# Designing a minibinder against a Flavobacterium YopX domain protein

The starting design is a 71-residue helical minibinder. It lays its second helix across a mostly β-strand face of the target, a YopX protein domain-containing protein from Flavobacterium hercynium, with a little support from its third helix. All structures and binding outcomes here are computational estimates, and none has been measured.

Target sequence: MKKIYFFLDKLLKRVKIRVVSFFEKRIFALKVILKCNNMSLKLDSVKNGKTPDKEVVWIEVTSNTNLKGYALVDKTFDSEEKVSNEFRHVFFFPDVIVEKGDWVAVTTGVGKNKTSSVGGLKFHWIYWQSDKCVWNDAGGDNAWLIKYTIENKIQVPPVINN

Starting design: DELEEKFTDEEKKKFSTRLNEAEFILEFQVRKALKSDGDNKEEKLKKAFEDYEEQLKDLKKDALKVLKKKQ

Predicted complex (target, then binder):
């Protein structure tokens, strides 16, 4: 009787140790998978040009996502005159569903957003609607692709003219 | 020159936009082909120009359709 309970207790402790080690390995593997899957969009390249319609930013879709919640920002975003310059140098993506293997082309100029297929690749054309270049600074530029969340919003009433 | 006169400003912008997009894709595909490490650089470059030419053929076809409707 007591020898049987002692043997069963040792067996149960060995099973618990193996189960804990198994879960620890799965937690580590999950952390690695989550880290690898945290990037859904990869900034690939920026083509500058003399006019807005000749600028394009190429973005690779590395996992299925929505473009809404991302923004494209240049280096001059750190300017002290944040209100006017920040508005011109920040682009918030629209609500567009994209799939792994797709490409996003953000062009600075005016146009209608659309999707096209060429050579077995799907292209999402996103137009910034700017009449001025963003990426052709004399000192060069840095492009940032950022992910954001909106914590809350308030309405600001218009200016009262009396 | 004569063809430009027969298109509206909206039609000209639409065709210009499609041409610009085709040029962006060509530059993108050429850059990717040249960065590839494999022995198939020439095949990838050939494919890039073939896709570009196909886009130009489609653009020309659509432009001719618009001109026929104006007759």
């Amino acid at each position: 009787m007591k020898k049987i309970y002692f043997f069963l207790d040792k067996l149960l402790k060995r099973v618990k140790i193996r189960v804990v080690s198994f879960f620890e390995k799965r937690i580590f593997a999950l952390k690695v998978i989550l880290k690898c899957n945290n990037m859904s969009l990869k900034l690939d390249s920026v083509k500058n040009g003399k006019t807005p319609d000749k600028e394009v930013v190429w973005i690779e879709v590395t996992s299925n996502t929505n473009l809404k919640g991302y923004a494209l920002v240049d280096k001059t975003f750190d300017s002290e005159e944040k209100v006017s310059n920040e508005f011109r140098h920040v682009f918030f993506f629209p609500d567009v569903i994209v799939e792994k293997g797709d490409w996003v082309a953000v062009t600075t100029g005016v146009g209608k957003n659309k999707t096209s297929s060429v050579g077995g690749l799907k292209f999402h054309w996103i137009y910034w609607q700017s009449d001025k270049c963003v990426w052709n600074d004399a000192g060069g530029d840095n492009a940032w692709l950022i992910k954001y969340t909106i914590e809350n919003k308030i309405q600001v009433p218009p200016v009262i003219n009396n | 020159d004569e063809l430009e006169e027969k298109f509206t400003d909206e039609e000209k912008k639409k065709f210009s936009t499609r041409l610009n997009e085709a040029e962006f894709i060509l530059e993108f595909q050429v850059r990717k082909a040249l960065k590839s490490d494999g022995d198939n650089k020439e095949e990838k470059l050939k494919k890039a120009f073939e896709d570009y030419e196909e886009q130009l053929k489609d653009l020309k076809k659509d432009a001719l359709k618009v001109l026929k409707k104006k007759q």

The binder's Phe24, Ile25 and Phe28 cover a hydrophobic patch that includes target Trp58, Trp103, Phe123 and Trp125, and polar contacts surround them. Each round edits the incumbent, the best design so far.

## 1. R18M and F28S

On helix 2, binder Arg18 grazes target Lys114, while Phe28 packs against target Trp58, Trp103 and Phe123. Do R18M and F28S weaken the interaction?

Result: Yes, predicted binding falls sharply, and no reliable pose emerges. Serine probably leaves the aromatic cluster uncovered, though R18M may contribute.

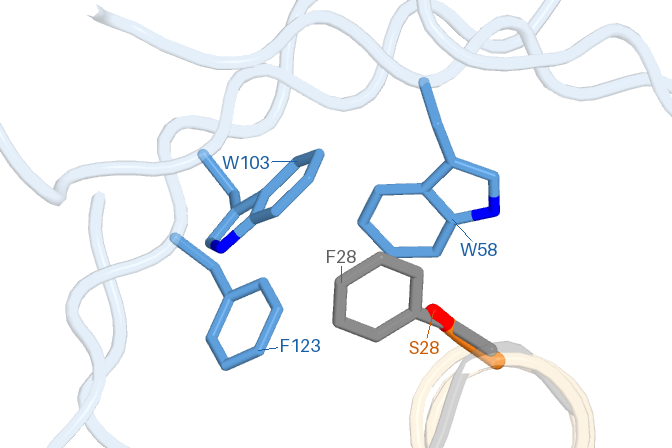
F28S laid onto the incumbent's pose beside target Trp58, Trp103 and Phe123, with the old side chain gray, the new one orange and target residues blue. These views use one predicted model apiece and draw its polar contacts as dashes; some don't hold up in repeat predictions, and the text doesn't count them.

## 2. D51L and Q55F

Binder Asp51 and Gln55, on helix 3, both rest on target Val118. Does a variant with D51L and Q55F gain or lose affinity?

Result: It loses predicted affinity. The binder shifts, Leu51 only brushes target Val118 and Gly119, and Phe55 finds no lasting partner. Greasier side chains seem to offer little unless they actually pack.

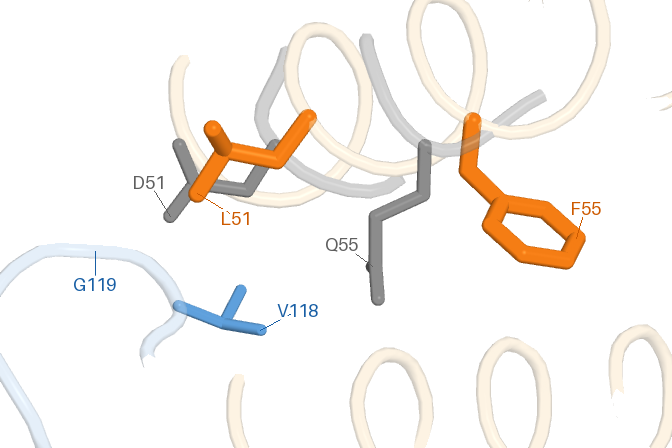
D51L and Q55F with target Val118 and Gly119.

## 3. E21I and R31W

On helix 2, Glu21 forms a salt bridge with target Lys114, packs on Trp125 and hydrogen-bonds to Tyr127. Binder Arg31 pairs with target Asp44 and hydrogen-bonds to Ser45. What would you expect from E21I and R31W?

Result: They probably weaken binding greatly. The model cannot place the binder with confidence, plausibly because charge pairs on both sides of the hydrophobic patch disappear together.

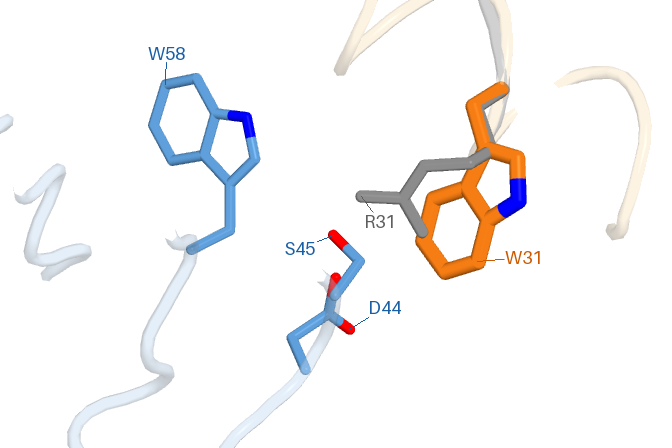
R31W laid onto the incumbent's pose, with target Asp44, Ser45 and Trp58.

## 4. F24L and F28T

Binder Phe24, mid-helix 2, packs against target Lys47, Lys54, Val56 and Trp125, and Phe28 fills the aromatic cluster a turn away. If the incumbent acquires F24L and F28T, which way does binding move?

Result: Downward, the model suggests. In a shifted pose, Leu24 misses target Lys54, and Thr28 touches and hydrogen-bonds to Trp58 but loses Trp103 and Phe123. The smaller side chains apparently cannot span what the rings covered.

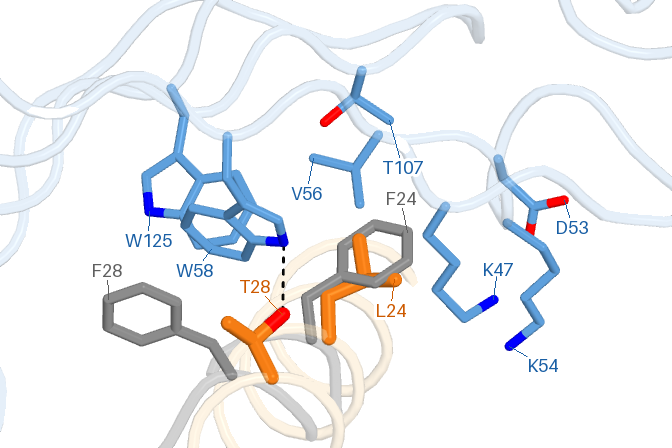
F24L and F28T with target Lys47, Lys54, Val56, Trp58 and Trp125.

## 5. N20H and K47Y

Asn20, on helix 2, hydrogen-bonds to target Lys54 and the backbone of Asp53. The binder's own Lys47, on helix 3, skims target Gly119. Do N20H and K47Y damage binding?

Result: They do; predicted binding suffers. His20 lies against target Asp53 without those hydrogen bonds, and Tyr47 makes no stable contact. Losing the amide's bonds is the likelier cause, though neither edit is tried alone.

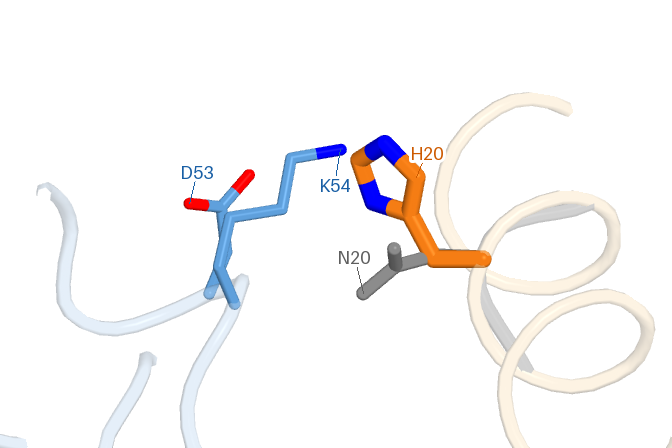
N20H near target Asp53 and Lys54, with the old binder laid onto the new pose.

## 6. F24D

Binder Phe24 sits among target Val56, Trp125, Lys47 and Lys54. Does the negatively charged F24D variant bind less well than the incumbent?

Result: Yes, it is predicted to bind less well. Asp24 gains a salt bridge with target Lys47 and still touches Trp125, but the pose moves and binder Asn20 loses its hydrogen bonds. This lone edit suggests that a charge pair cannot replace the ring's packing.

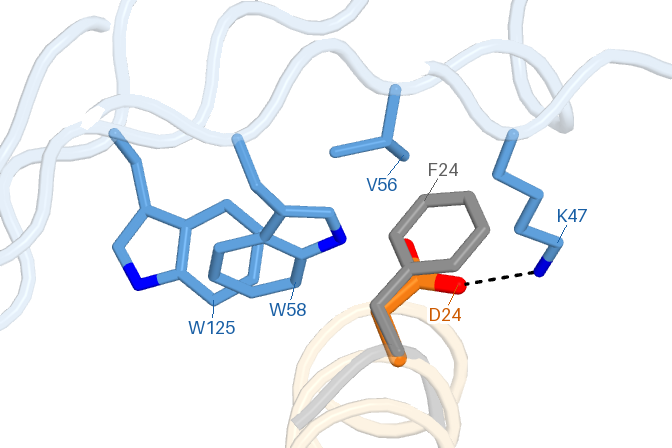
F24D with target Lys47, Val56, Trp58 and Trp125, the old binder laid onto the new pose.

## 7. E21T and F24E

Binder Glu21 engages target Lys114, Trp125 and Tyr127, and Phe24 also leans on Trp125. Do E21T and F24E weaken the interaction?

Result: Yes, the predicted loss is large, with no trustworthy pose. Threonine is short and uncharged, while glutamate puts a charge on a nonpolar surface, so both footholds probably give way.

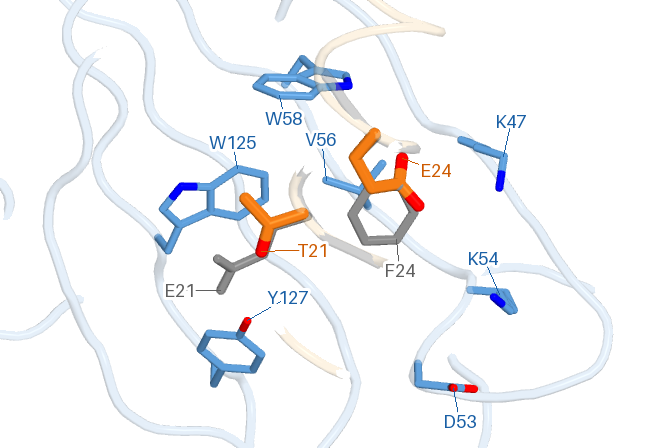
E21T and F24E laid onto the incumbent's pose, near target Lys47, Val56, Trp125 and Tyr127.

## 8. E21L and F24Y

Binder Glu21 bonds to target Lys114 and Tyr127, while Phe24 reaches Lys54 and its neighbours. Is affinity gained or lost with E21L and F24Y?

Result: Much predicted affinity is lost. Leu21 packs on target Lys114 and Trp125 but makes no polar bonds. Tyr24 hydrogen-bonds to the target's Asp53 backbone, while the pose shifts and binder Asn20 loses its bonds there and to Lys54. The hydroxyl may displace Asn20, compounding the loss of glutamate.

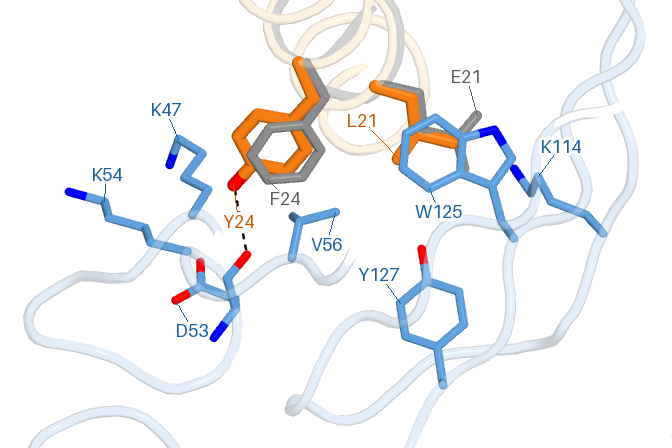
E21L and F24Y with target Asp53, Lys54, Lys114 and Tyr127, the old binder laid onto the new pose.

## 9. Q29F and V30I

On helix 2, Gln29 just reaches target Val118, and Val30 has no regular partner. What might Q29F and V30I do to binding?

Result: They probably strengthen it, and both carry forward. Phe29 packs against target Val118, Leu121 and Phe123, and binder Phe28 now reaches Leu121 too. Binder Asn20 trades its bond to the target's Asp53 backbone for one to the side chain. Ile30 stays off the target, so a wider hydrophobic core is the likely explanation, although the edits are not separated.

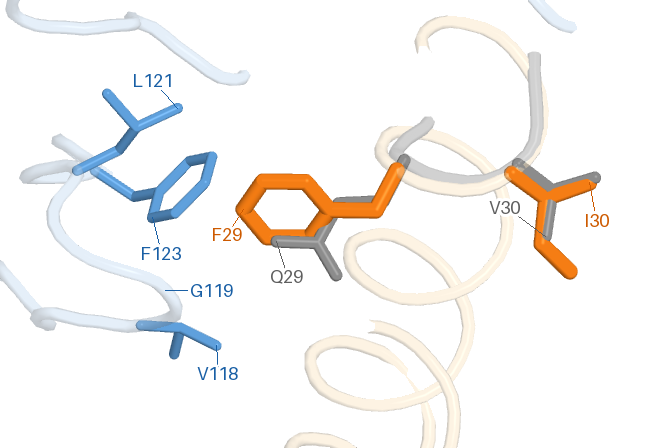
Q29F and V30I with target Val118, Gly119, Leu121 and Phe123.

## 10. F28M and R31Q

Binder Phe28 now touches target Trp58, Trp103, Leu121 and Phe123, while Arg31 holds Asp44 and Ser45. With F28M and R31Q, which way does binding move?

Result: Downward, most likely. Met28 keeps the target tryptophans but loses Leu121 and Phe123, and Gln31 holds nothing steadily. The binder shifts, taking its Phe29 off target Val118. Both the ring's breadth and the arginine's charge may matter.

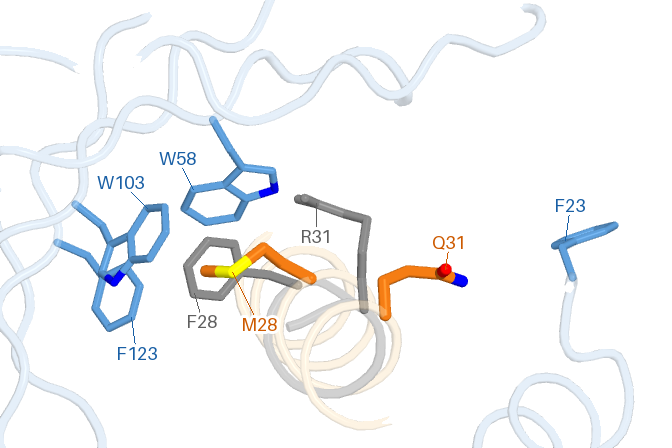
F28M and R31Q with target Trp58, Trp103 and Phe123, the old binder laid onto the new pose.

## 11. E21L and F28A

Binder Glu21 pairs with target Lys114, and Phe28 lies between Trp58, Trp103, Leu121 and Phe123. Do E21L and F28A damage binding?

Result: They do, severely, in the prediction, and no dependable pose remains. Alanine presumably leaves a cavity while leucine gives up the salt bridge, more than binder Phe29 can offset.

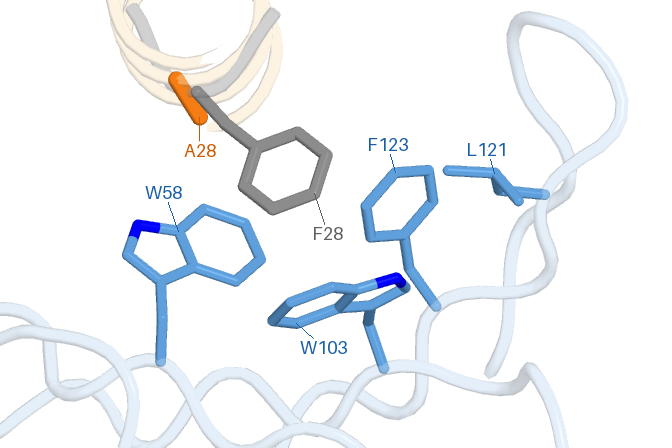
F28A laid onto the incumbent's pose, with target Trp58, Trp103, Leu121 and Phe123.

## 12. F24S and D51F

Binder Phe24 covers target Lys47, Lys54, Val56 and Trp125, and Asp51 touches Val118. Does the variant with F24S and D51F bind less well?

Result: Yes, modelled binding is weaker. Ser24 retains only target Trp125, while Phe51 packs on Val118 and Gly119. A ring at the rim seemingly cannot repay one removed from the centre.

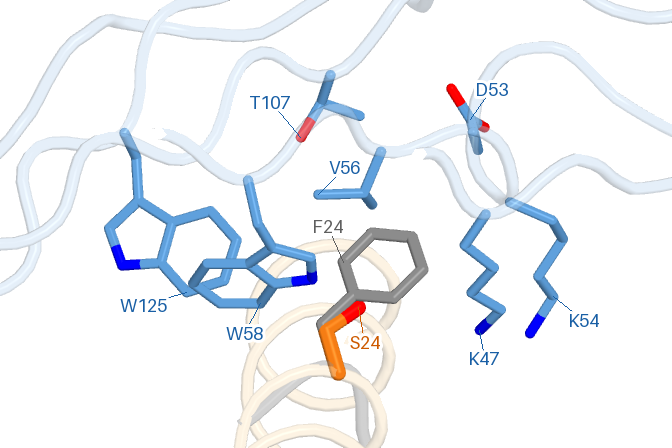
F24S with target Lys47, Lys54, Val56 and Trp125.

## 13. K32Q and Q55M

Lys32, on helix 2, forms a salt bridge with target Asp44 and lies against Trp103. Binder Gln55 touches target Val118. Do K32Q and Q55M weaken the interaction?

Result: No, predicted binding is essentially unaffected, and the incumbent stays. Gln32 barely reaches the old partners, Met55 keeps target Val118, and binder Ile25 slips off target Phe123. Binder Lys35 picks up a salt bridge to Asp44, which may compensate.

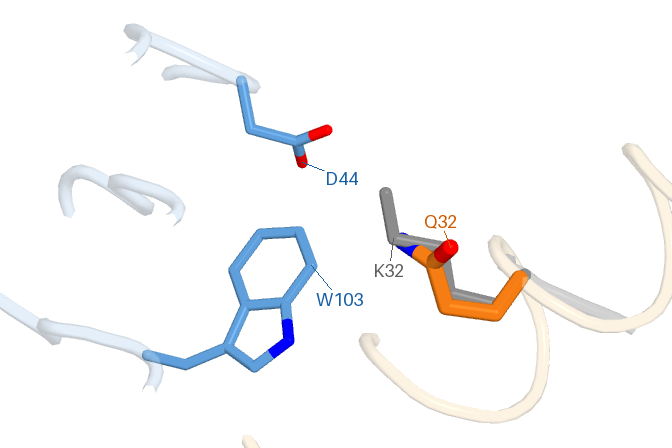
K32Q with target Asp44 and Trp103.

## 14. E21V and I25L

Binder Glu21 bonds to target Lys114 and Tyr127, and Ile25, a turn along helix 2, packs on Val118, Phe123 and Trp125. Do E21V and I25L gain or lose affinity?

Result: They lose computed affinity. Leu25 keeps isoleucine's partners, whereas Val21 touches only target Trp125. Suspicion falls on the missing glutamate bonds, despite added contacts from binder Asn20.

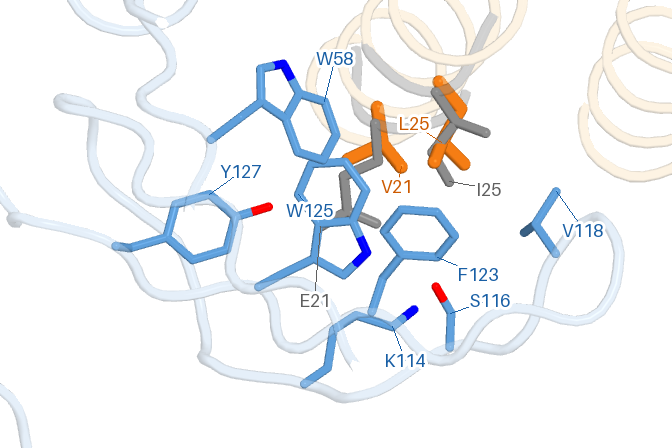
E21V and I25L with target Lys114, Val118, Phe123, Trp125 and Tyr127.

## 15. E27D and R31W

On helix 2 of the incumbent, Glu27 pairs with target Lys47, and Arg31 with Asp44 and Ser45. What would you expect of E27D and R31W?

Result: Probably weaker binding. Asp27 preserves the salt bridge, but Trp31 finds no steady partner, and the pose shifts, taking binder Phe24 off target Lys47. A bulky neutral ring seems ill suited to this polar edge, though the shorter acid could contribute.

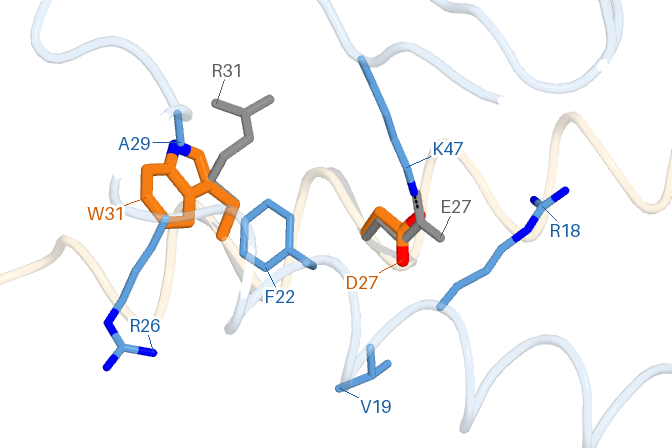
E27D and R31W with target Phe22, Arg26 and Lys47, the old binder laid onto the new pose.

## 16. K13L

Lys13, early in helix 2, hydrogen-bonds to the backbone of target Val110. If the incumbent acquires K13L, which way does binding move?

Result: Upward, the model suggests, and the edit is kept. Leu13 only grazes target Val110, while binder Asn20 regains its bond to the target's Asp53 backbone. The contacts do not readily explain the gain.

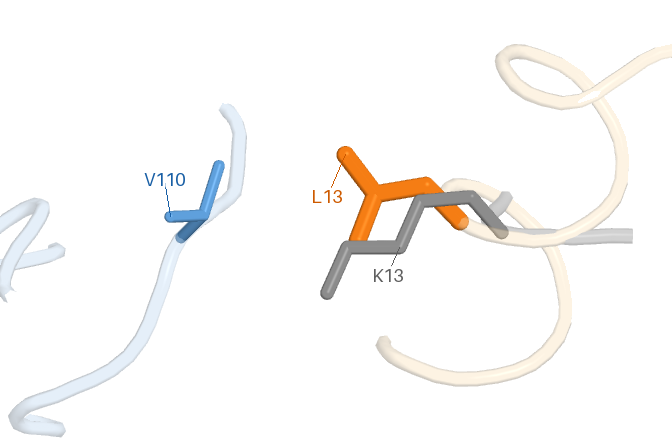
K13L with target Val110.

## 17. D1S and T17N

Asp1, at the binder's N-terminus, has no lasting target contact, and Thr17, on helix 2, packs against target Tyr127. Do D1S and T17N damage binding?

Result: They don't; predicted binding improves, and both carry forward. Asn17 keeps target Tyr127 and adds a hydrogen bond to the Val110 backbone, while binder Glu21 now also packs on target Lys114. Ser1 stays clear of the target, so the amide's reach is the more plausible, though unproven, cause.

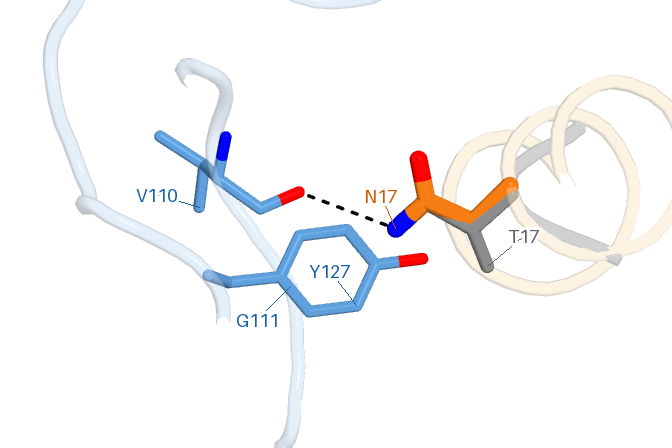
T17N with target Val110, Gly111 and Tyr127.

## 18. E21F and F24L

Binder Glu21 engages target Lys114, Trp125 and Tyr127, and Phe24 covers Lys47, Lys54, Val56 and Trp125. Does the variant with E21F and F24L bind less well?

Result: Yes, far less well by prediction. Phe21 packs on target Phe123 and Trp125 but abandons Lys114 and Tyr127, and Leu24 again misses Lys54. Aromatic packing appears to be a poor substitute for glutamate's polar bonds.

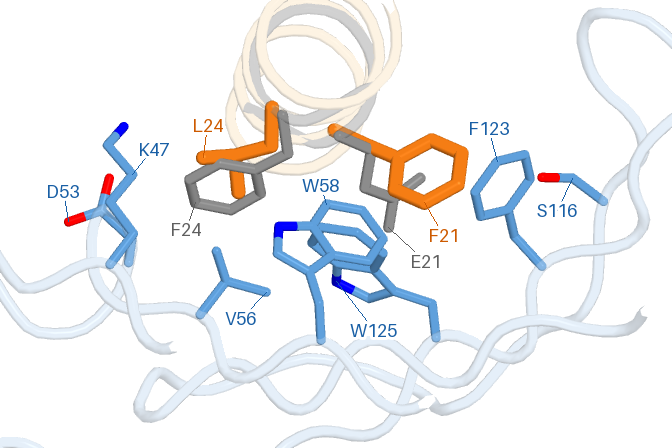
E21F and F24L with target Lys47, Val56, Phe123 and Trp125.

## What this target wants

The best design comes from round 17 and carries D1S, K13L, T17N, Q29F and V30I. It is predicted to bind far better than the start, with a confidently modelled interface.

Final design: SELEEKFTDEEKLKFSNRLNEAEFILEFFIRKALKSDGDNKEEKLKKAFEDYEEQLKDLKKDALKVLKKKQ

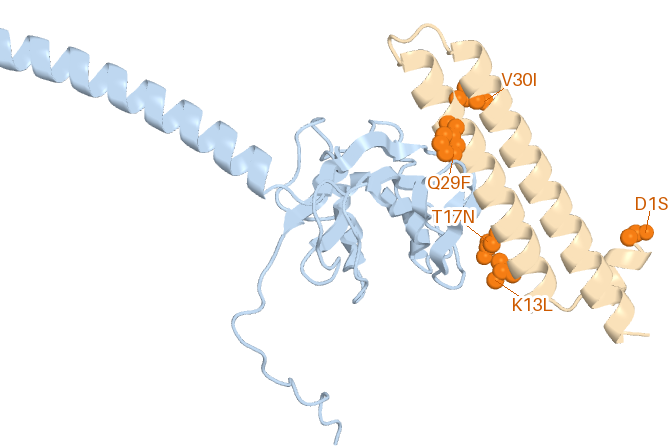
The final complex, with the target pale blue, the binder pale orange and side chains changed from the start as orange spheres.

The predictions favor a broad hydrophobic core on helix 2. Phe24 covers target Val56 and Trp125, Phe28 meets Trp58 and Trp103, and Ile25 and Phe29 extend across Val118 and Phe123, with Phe29 also reaching Leu121.

Around that core, they favor matched polar groups: Glu21 for target Lys114 and Tyr127, Asn20 for Asp53 and Lys54, Asn17 for the Val110 backbone, an acid at binder position 27 for target Lys47, and Arg31 for Asp44 and Ser45. Leucine is preferred to lysine at binder position 13, for unclear reasons, while positions 32 and 55 show some tolerance.

Avoid shrinking Phe24 or Phe28, putting a charge at position 24, or stripping the charge from Glu21 or Arg31. Every such variant has weaker predicted binding, although most carry a second edit that could share the blame. Adding hydrophobic bulk to helix 3 shows no predicted benefit in the combinations tried.